# Mutating a minibinder against a DUF5365 family protein

The target is a DUF5365 family protein from Bacillaceae.

Target sequence: MKVLFASTKEQEEKINELVNYFYSDIFPYYYDDEEIAEFKNIGVLKIEKHHFEKIGTLKEAYQVIASLQTIIVILEEKIHKKMNKRYEEIFNHNVQILNKYTIESIS

Starting binder: MRLWEEVRDELRRLLAEVPDGEEHEDERAVLEVAVEQLDEFADLYAAIAASPEATPEQIERVDEYPEAVALGNLREYERARARRQ

Here is the predicted structure of the unmutated complex.
């Protein structure tokens, strides 16, 4: 049975938009071009067919979207400000959600 | 009370009203994740507002982004409901 039916086409499109935003608008503040190229090579945040196959429910797909959005929020604020302990806790929680689906993360 | 907090409370109310049954799973899923996400944003907002190093721009953006996410969550709920029909 095809696992792609657990996530909607709209959810998949949103995930891809968020990942593209990481590479275009977040990573350049933290990493140089060579590091970003290596991230692309190893697949950091890359979400492929086998990841979608692990996302077994619509709720889990929405959780991934929410976690990507929250990590973006935190990293955008960190560009301008020191991260405090509560930010780290929320960041790590959302990285753990991505790790549950074997999505390669940035920390 | 801020607008995004009002939207979060509305999403909680909608969640409490979702009927049992598989045909409502999409609606329930959107609402459960949305409430959890906005609760995390409340913690972020409180932490930023309490920081002595917070800039006026940082404080302003804290309100703006949760509102955008909350309205997006309402749209996702409406889409899930429409897919049921």
């Amino acid at each position: 049975m095809k696992v792609l039916f657990a996530s909607t086409k709209e959810q998949e499109e949103k995930i891809n938009e968020l990942v593209n935003y990481f590479y275009s608008d977040i990573f350049p503040y933290y990493y140089d071009d060579e590091e970003i190229a290596e991230f692309k090579n190893i697949g950091v945040l890359k979400i492929e067919k086998h990841h979608f196959e692990k996302i077994g429910t619509l709720k889990e797909a929405y959780q991934v979207i929410a976690s990507l959005q929250t990590i973006i929020v935190i990293l955008e604020e960190k560009i301008h400000k020191k991260m405090n302990k509560r930010y780290e806790e929320i960041f790590n929680h959302n990285v753990q959600i991505l790790n549950k689906y074997t999505i390669e993360s940035i920390s | 009370m801020r607008l995004w907090e009002e939207v979060r409370d509305e999403l909680r109310r909608l969640l409490a009203e979702v009927p049992d049954g598989e045909e409502h799973e999409d609606e329930r899923a959107v609402l459960e994740v949305a409430v959890e996400q906005l609760d995390e944003f409340a913690d972020l907002y409180a932490a930023i507002a309490a920081s002595p190093e917070a800039t006026p721009e940082q404080i302003e953006r804290v309100d703006e982004y949760p509102e955008a996410v909350a309205l997006g969550n309402l749209r996702e709920y409406e889409r899930a409901r429409a897919r049921r029909q």

All structures and binding effects described here come from computation, not measurement.

## 1. A47Q+R61T

Is A47Q+R61T predicted to enhance affinity, leave it alone or harm it? It harms it badly compared with the starting design, our first reference.

In the binder, A47 on helix 2 grazes target N84 and Y87, while R61 on helix 3 forms a salt bridge with target E77. The mutant cannot be placed reliably on the target. Crowding at 47 or the missing charge at 61 could be responsible.

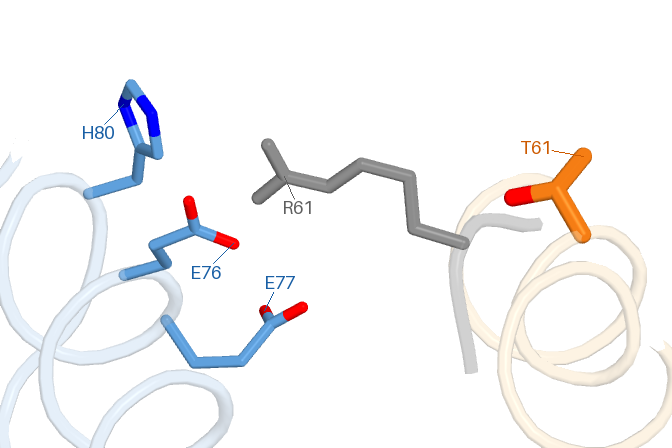
R61T laid onto the reference pose near target E76, E77 and H80, with the old side chain gray, the new one orange and target residues blue. Throughout, dashed lines are the polar contacts of just the one model drawn; the discussion ignores those that don't recur across predictions.

## 2. D43F+E76L

Is D43F+E76L likely to hurt binding? Yes, the prediction is worse.

On binder helix 2, phenylalanine still rests against target R86 but cannot form D43's salt bridge. On helix 3, leucine keeps little of binder E76's contact with target Y62. Binder E40 also loses its hydrogen bond to target N94, and a new salt bridge from binder R79 to target E10 apparently fails to compensate. Neither mutation can be blamed alone.

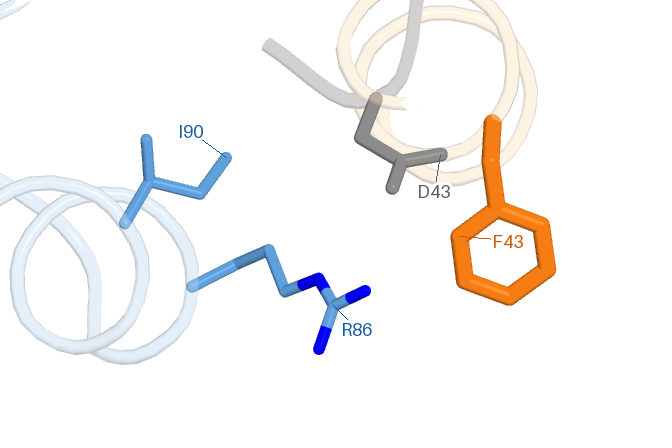
D43F beside target R86 and I90.

## 3. E32F

Should we expect E32F to make a better binder than the reference? No, a far worse one.

Binder E32, on helix 2, forms a salt bridge with target K59. With phenylalanine there, no dependable binding pose emerges. This suggests that the lysine needs an oppositely charged partner, or that a bulky ring fits poorly beside it.

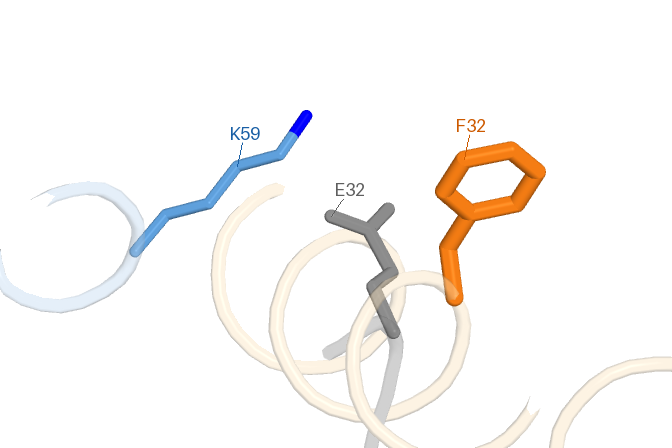
E32F beside target K59.

## 4. A29V+A54I

Does predicted binding drop with A29V+A54I? Yes, steeply.

Binder A29 on helix 2 sits against target K59, and A54 in a binder loop only brushes target K81. Both become larger, branched residues, and the complex is no longer modelled with confidence. Crowding at the closer contact, position 29, is plausible, but the two effects cannot be separated.

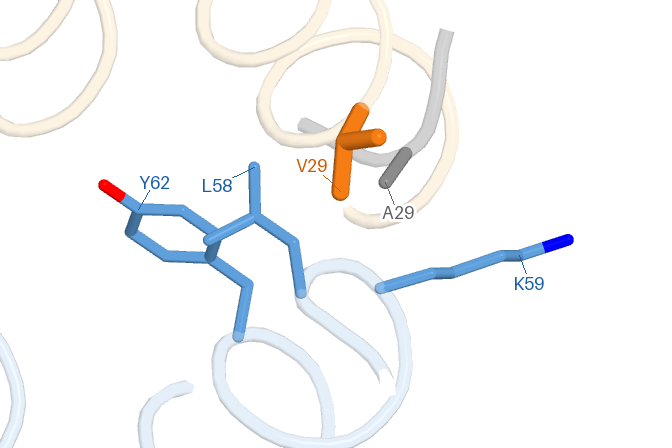
A29V among target L58, K59 and Y62.

## 5. I48L

Is I48L a gain, a loss or neutral for computed binding? A gain, and this mutant becomes the reference.

On binder helix 2, isoleucine leans on target Y87, whereas leucine meets target K81. Binder D43 also stops packing against target R86. Moving the side chain's branch farther from the backbone may suit the helix or the local surface better, though the contacts alone do not explain the improvement.

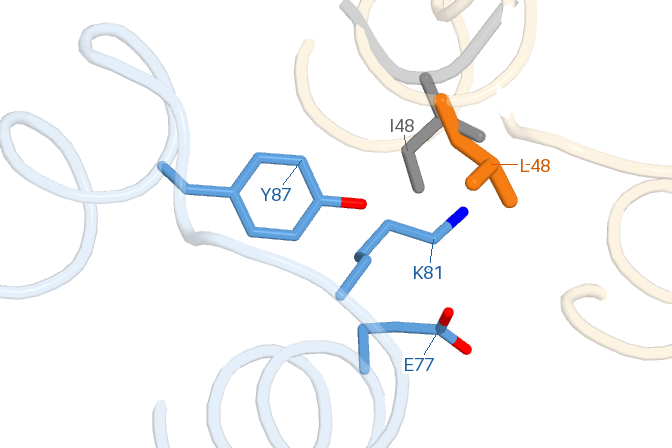
I48L with target E77, K81 and Y87.

## 6. R83S

Does R83S weaken or strengthen modelled binding? It weakens it greatly.

Binder R83, late in helix 3, makes only glancing contact with target Y62, yet the serine mutant has no trustworthy pose. So slight a contact does not account for the loss. Serine's lower preference for helices is one possible cause.

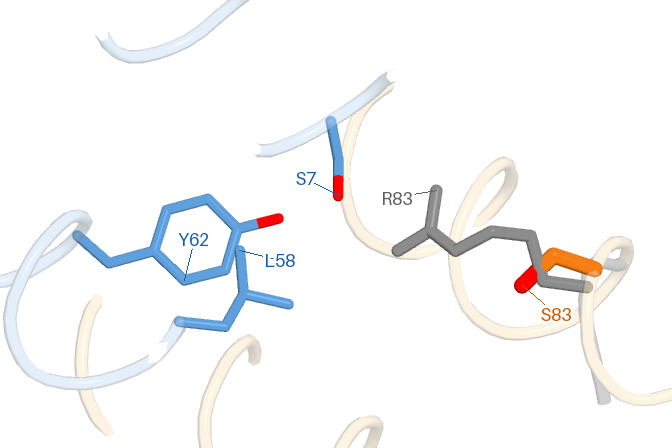
R83S laid onto the reference pose near target S7, L58 and Y62.

## 7. E76I

Is the predicted effect of E76I enhancing, neutral or detrimental? Strongly detrimental.

Binder E76 lies against target Y62 and hydrogen bonds to it, despite sitting near the like charge of target E10. Isoleucine removes that repulsion and keeps the packing, but cannot make the hydrogen bond. The bond seems to matter more, which also fits the earlier decline with D43F+E76L.

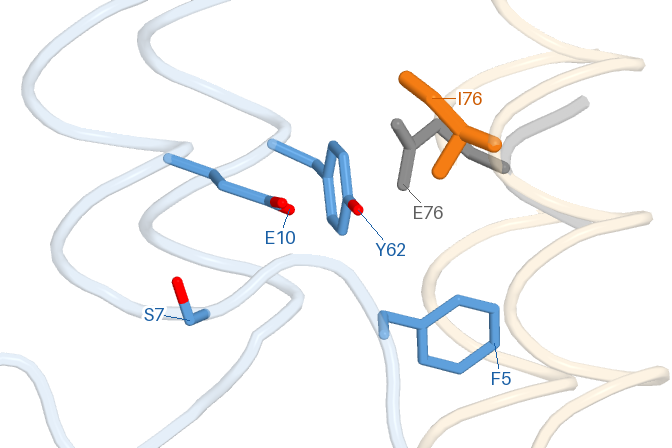
E76I among target F5, S7, E10 and Y62.

## 8. F41Q

Is F41Q expected to be harmful to binding? Yes, very.

From binder helix 2, F41 covers target T70 and V73. Glutamine replaces that broad nonpolar face with a flexible polar chain, and the binder's placement becomes uncertain. This patch probably needs hydrophobic cover.

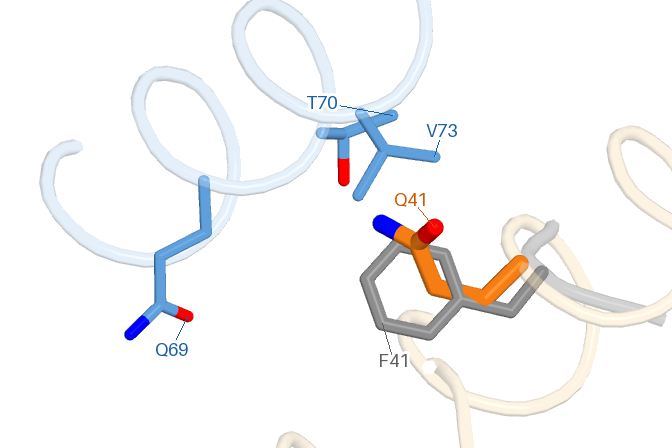
F41Q laid onto the reference pose beside target Q69, T70 and V73.

## 9. Y65R

Would the predictions back a claim that Y65R binds better than the reference? Yes, and the mutation is carried forward alongside I48L.

On binder helix 3, tyrosine contacts target Q69 and V73. Arginine keeps V73, reaches target I72 and Y21, hydrogen bonds to Y21 and forms a salt bridge with target E76. Its long stem and charged tip appear well matched to this partly nonpolar, partly acidic surface. Binder D43 also regains its packing against target R86.

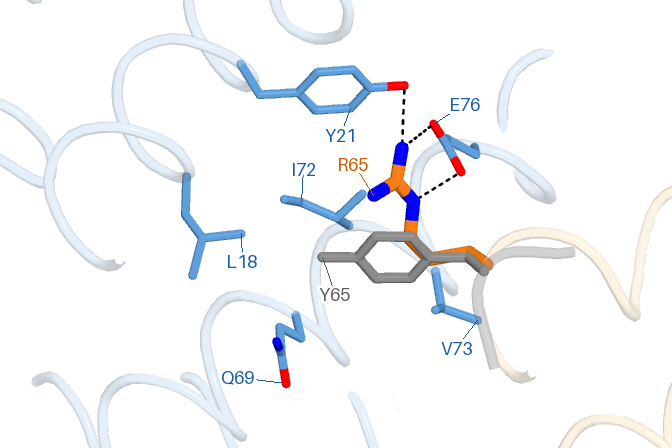
Y65R with target L18, Y21, Q69, I72, V73 and E76.

## 10. D43E

Does computed binding fall with D43E? No, it holds steady, and the reference keeps D43.

The longer glutamate preserves the salt bridge to target R86 while giving up the packing against it. Charge therefore looks more important than a close fit at this position.

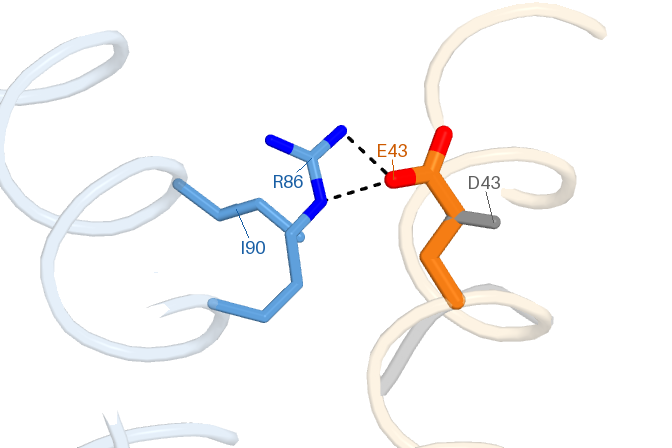
D43E next to target R86 and I90.

## 11. E40Q

Does E40Q count as a predicted gain, a loss or neither? Neither, so E40 stays.

At this site on binder helix 2, both glutamate and glutamine rest on target I90 and hydrogen bond to target N94. Shape and hydrogen bonding seem to suffice, with or without a negative charge.

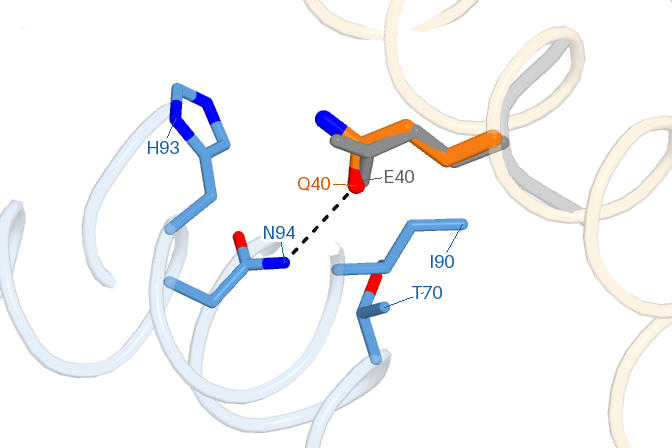
E40Q among target T70, I90, H93 and N94.

## 12. V33H

Should V33H strengthen or weaken binding? It is predicted to weaken it sharply.

Binder V33, on helix 2, nestles against target K59 and Y62. With histidine, no convincing arrangement of the two proteins is found. The larger, more polar ring may not fit a space that suits a compact hydrophobic residue.

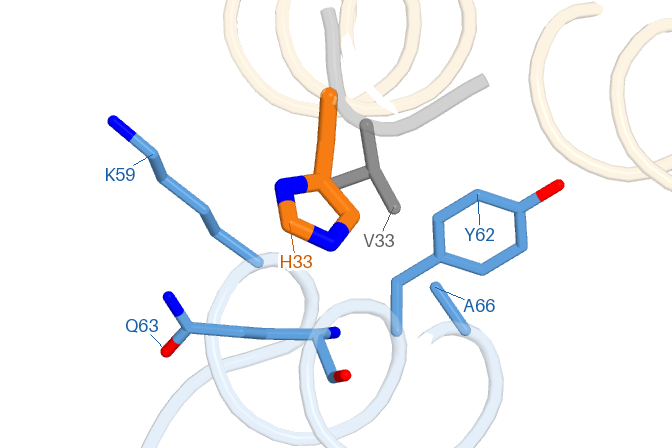
V33H with target K59, Y62, Q63 and A66.

## 13. A47M

Does A47M raise, preserve or lower modelled affinity? It lowers it by a wide margin.

In the current reference, binder A47 sits against target Y87. Methionine keeps that contact and adds target R86, while binder D43 loses its packing on the same arginine. The longer chain may intrude on its neighbour. A preference for a small residue would also fit the result of A47Q+R61T.

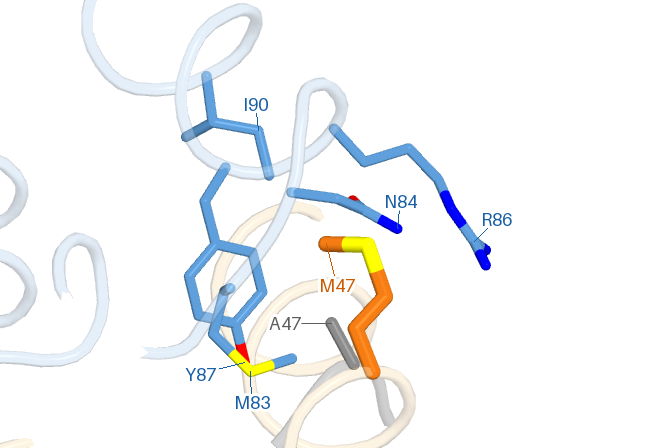
A47M among target M83, N84, R86, Y87 and I90.

## 14. E22S+A29L

Is E22S+A29L likely to damage binding? Yes, the predicted damage is severe.

On binder helix 2, E22 has no consistent target contact, while A29 touches target K59. The mutant yields no reliable pose. Both mutants that enlarge A29 thus fare badly, hinting at limited room, although each carries a second mutation that could contribute.

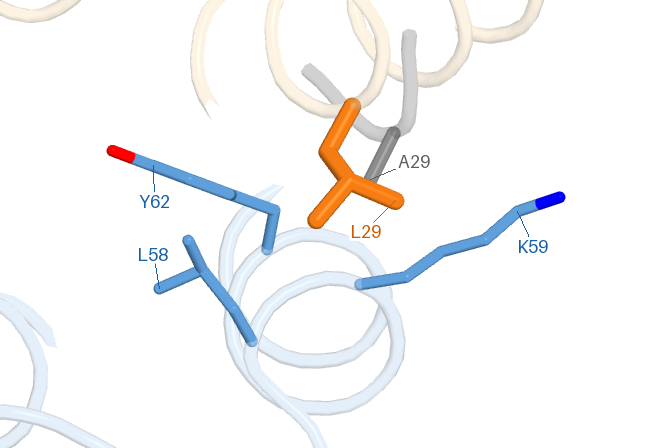
A29L beside target L58, K59 and Y62.

## 15. L44M

Is it fair to expect better binding from L44M? No, it comes out about equal, and L44 is retained.

On binder helix 2, both side chains contact target I74, Y87 and I90, though a backbone hydrogen bond to Y87 disappears in the mutant. Binder A47 shifts from target Y87 to R86, and binder Q58 picks up target K81. This hydrophobic patch appears to accept either similarly sized residue.

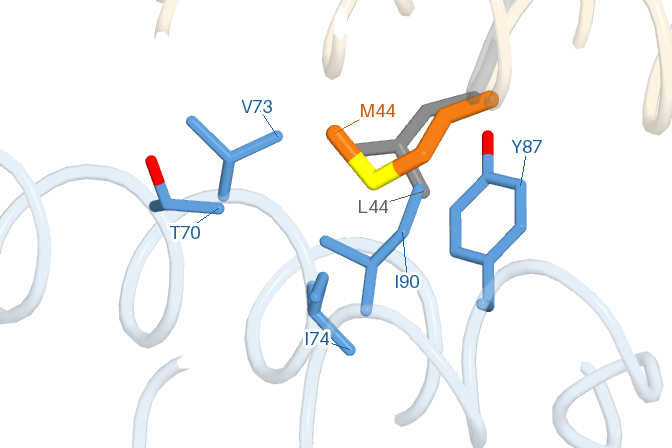
L44M with target T70, V73, I74, Y87 and I90.

## 16. Q37Y

Does predicted binding decline with Q37Y? Yes, a great deal.

Binder Q37, on helix 2, lies against target A66 and hydrogen bonds to both its backbone and target Q69. Tyrosine keeps only the packing. Binder F41 also loses target T70 and V73, and binder R65 stops packing against target Y21. Despite a salt bridge gained between binder R61 and target E77, the ring seems to unsettle the middle of the interface.

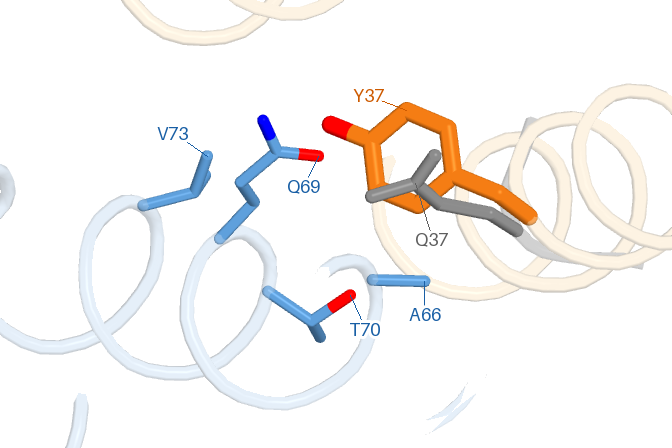
Q37Y near target A66, Q69, T70 and V73.

## 17. Y45R+G72E

Is Y45R+G72E a gain, a loss or neutral for modelled binding? A gain, and both mutations join the reference.

Position 45 on binder helix 2 has no lasting target contact before or after. G72 on helix 3 has none either, but glutamate there forms a salt bridge with target K14 and a hydrogen bond with target Q69. Binder L48 also gains contact with target E77. The new polar links are a likely explanation, and replacing glycine may steady the helix, but neither mutation is tested alone.

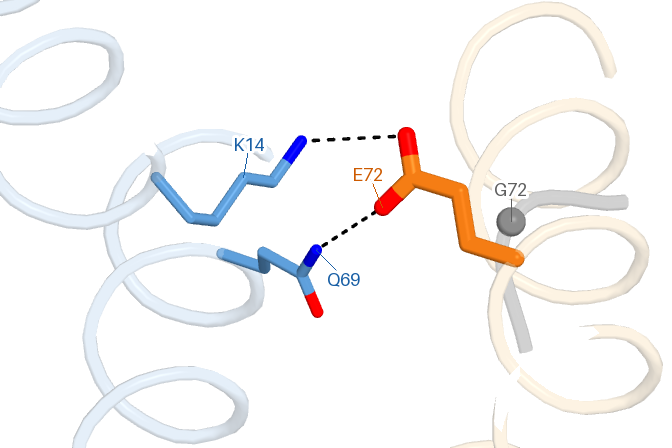
G72E beside target K14 and Q69.

## 18. R65F

Does R65F tighten or loosen computed binding? It loosens it substantially, so R65 stays.

Phenylalanine contacts target Q69, I72 and V73 but gives up arginine's links to target Y21 and E76. Binder L48 also loses touch with target I79. As with the original tyrosine, an aromatic ring seems to satisfy the nonpolar patch while missing the polar partners beyond it.

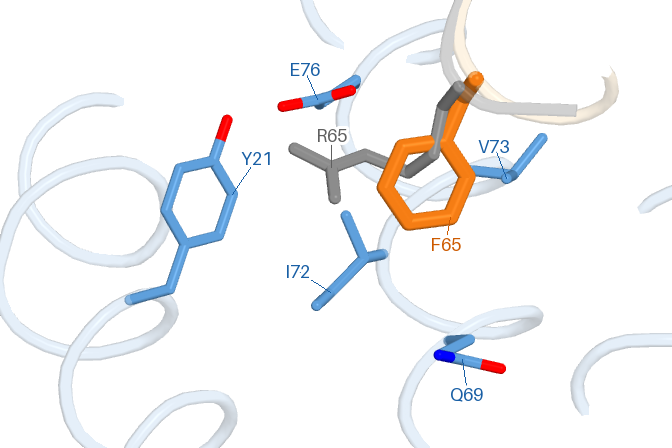
R65F with target Y21, Q69, I72, V73 and E76.

## What this target wants from a binder

The best design is I48L+Y65R+Y45R+G72E. It is predicted to bind far better than the start, with a confidently modelled interface.

Final binder: MRLWEEVRDELRRLLAEVPDGEEHEDERAVLEVAVEQLDEFADLRAALAASPEATPEQIERVDERPEAVALENLREYERARARRQ

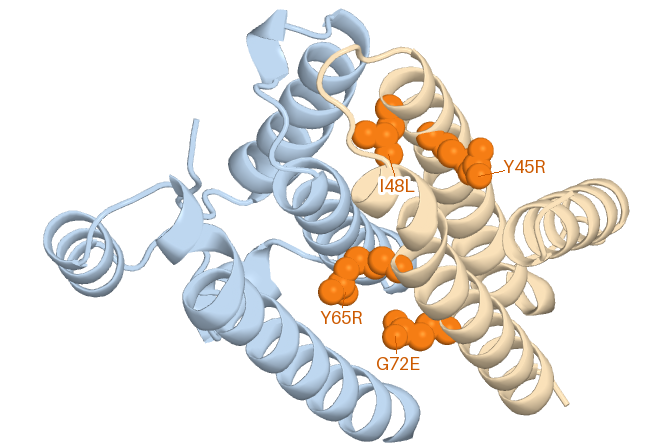
The whole final complex, with the target pale blue, the binder pale orange and side chains that differ from the start as orange spheres.

Along binder helix 2, the predictions favor a row of hydrophobic residues: compact V33 against target K59 and Y62, F41 over target T70 and V73, and leucine or methionine at 44 against target I74, Y87 and I90. At 48 they prefer leucine, which ends up against target E77 and I79, to isoleucine.

They also favor well-matched polar partners. On helix 2, these are E32 for target K59, Q37 for target A66 and Q69, glutamate or glutamine at 40 for target N94, and either acidic residue at 43 for target R86. On helix 3, they are R65 for target Y21 and E76, binder E76 for target Y62, and probably E72 for target K14 and Q69.

On the binder, the predictions argue against enlarging A47, V33 and possibly A29, or making F41 polar. They also disfavor serine in place of R83, for reasons the contacts leave unclear. Most consistently, they disfavor trading the salt bridges and hydrogen bonds at binder positions 32, 37, 65 and 76 for aromatic or nonpolar bulk.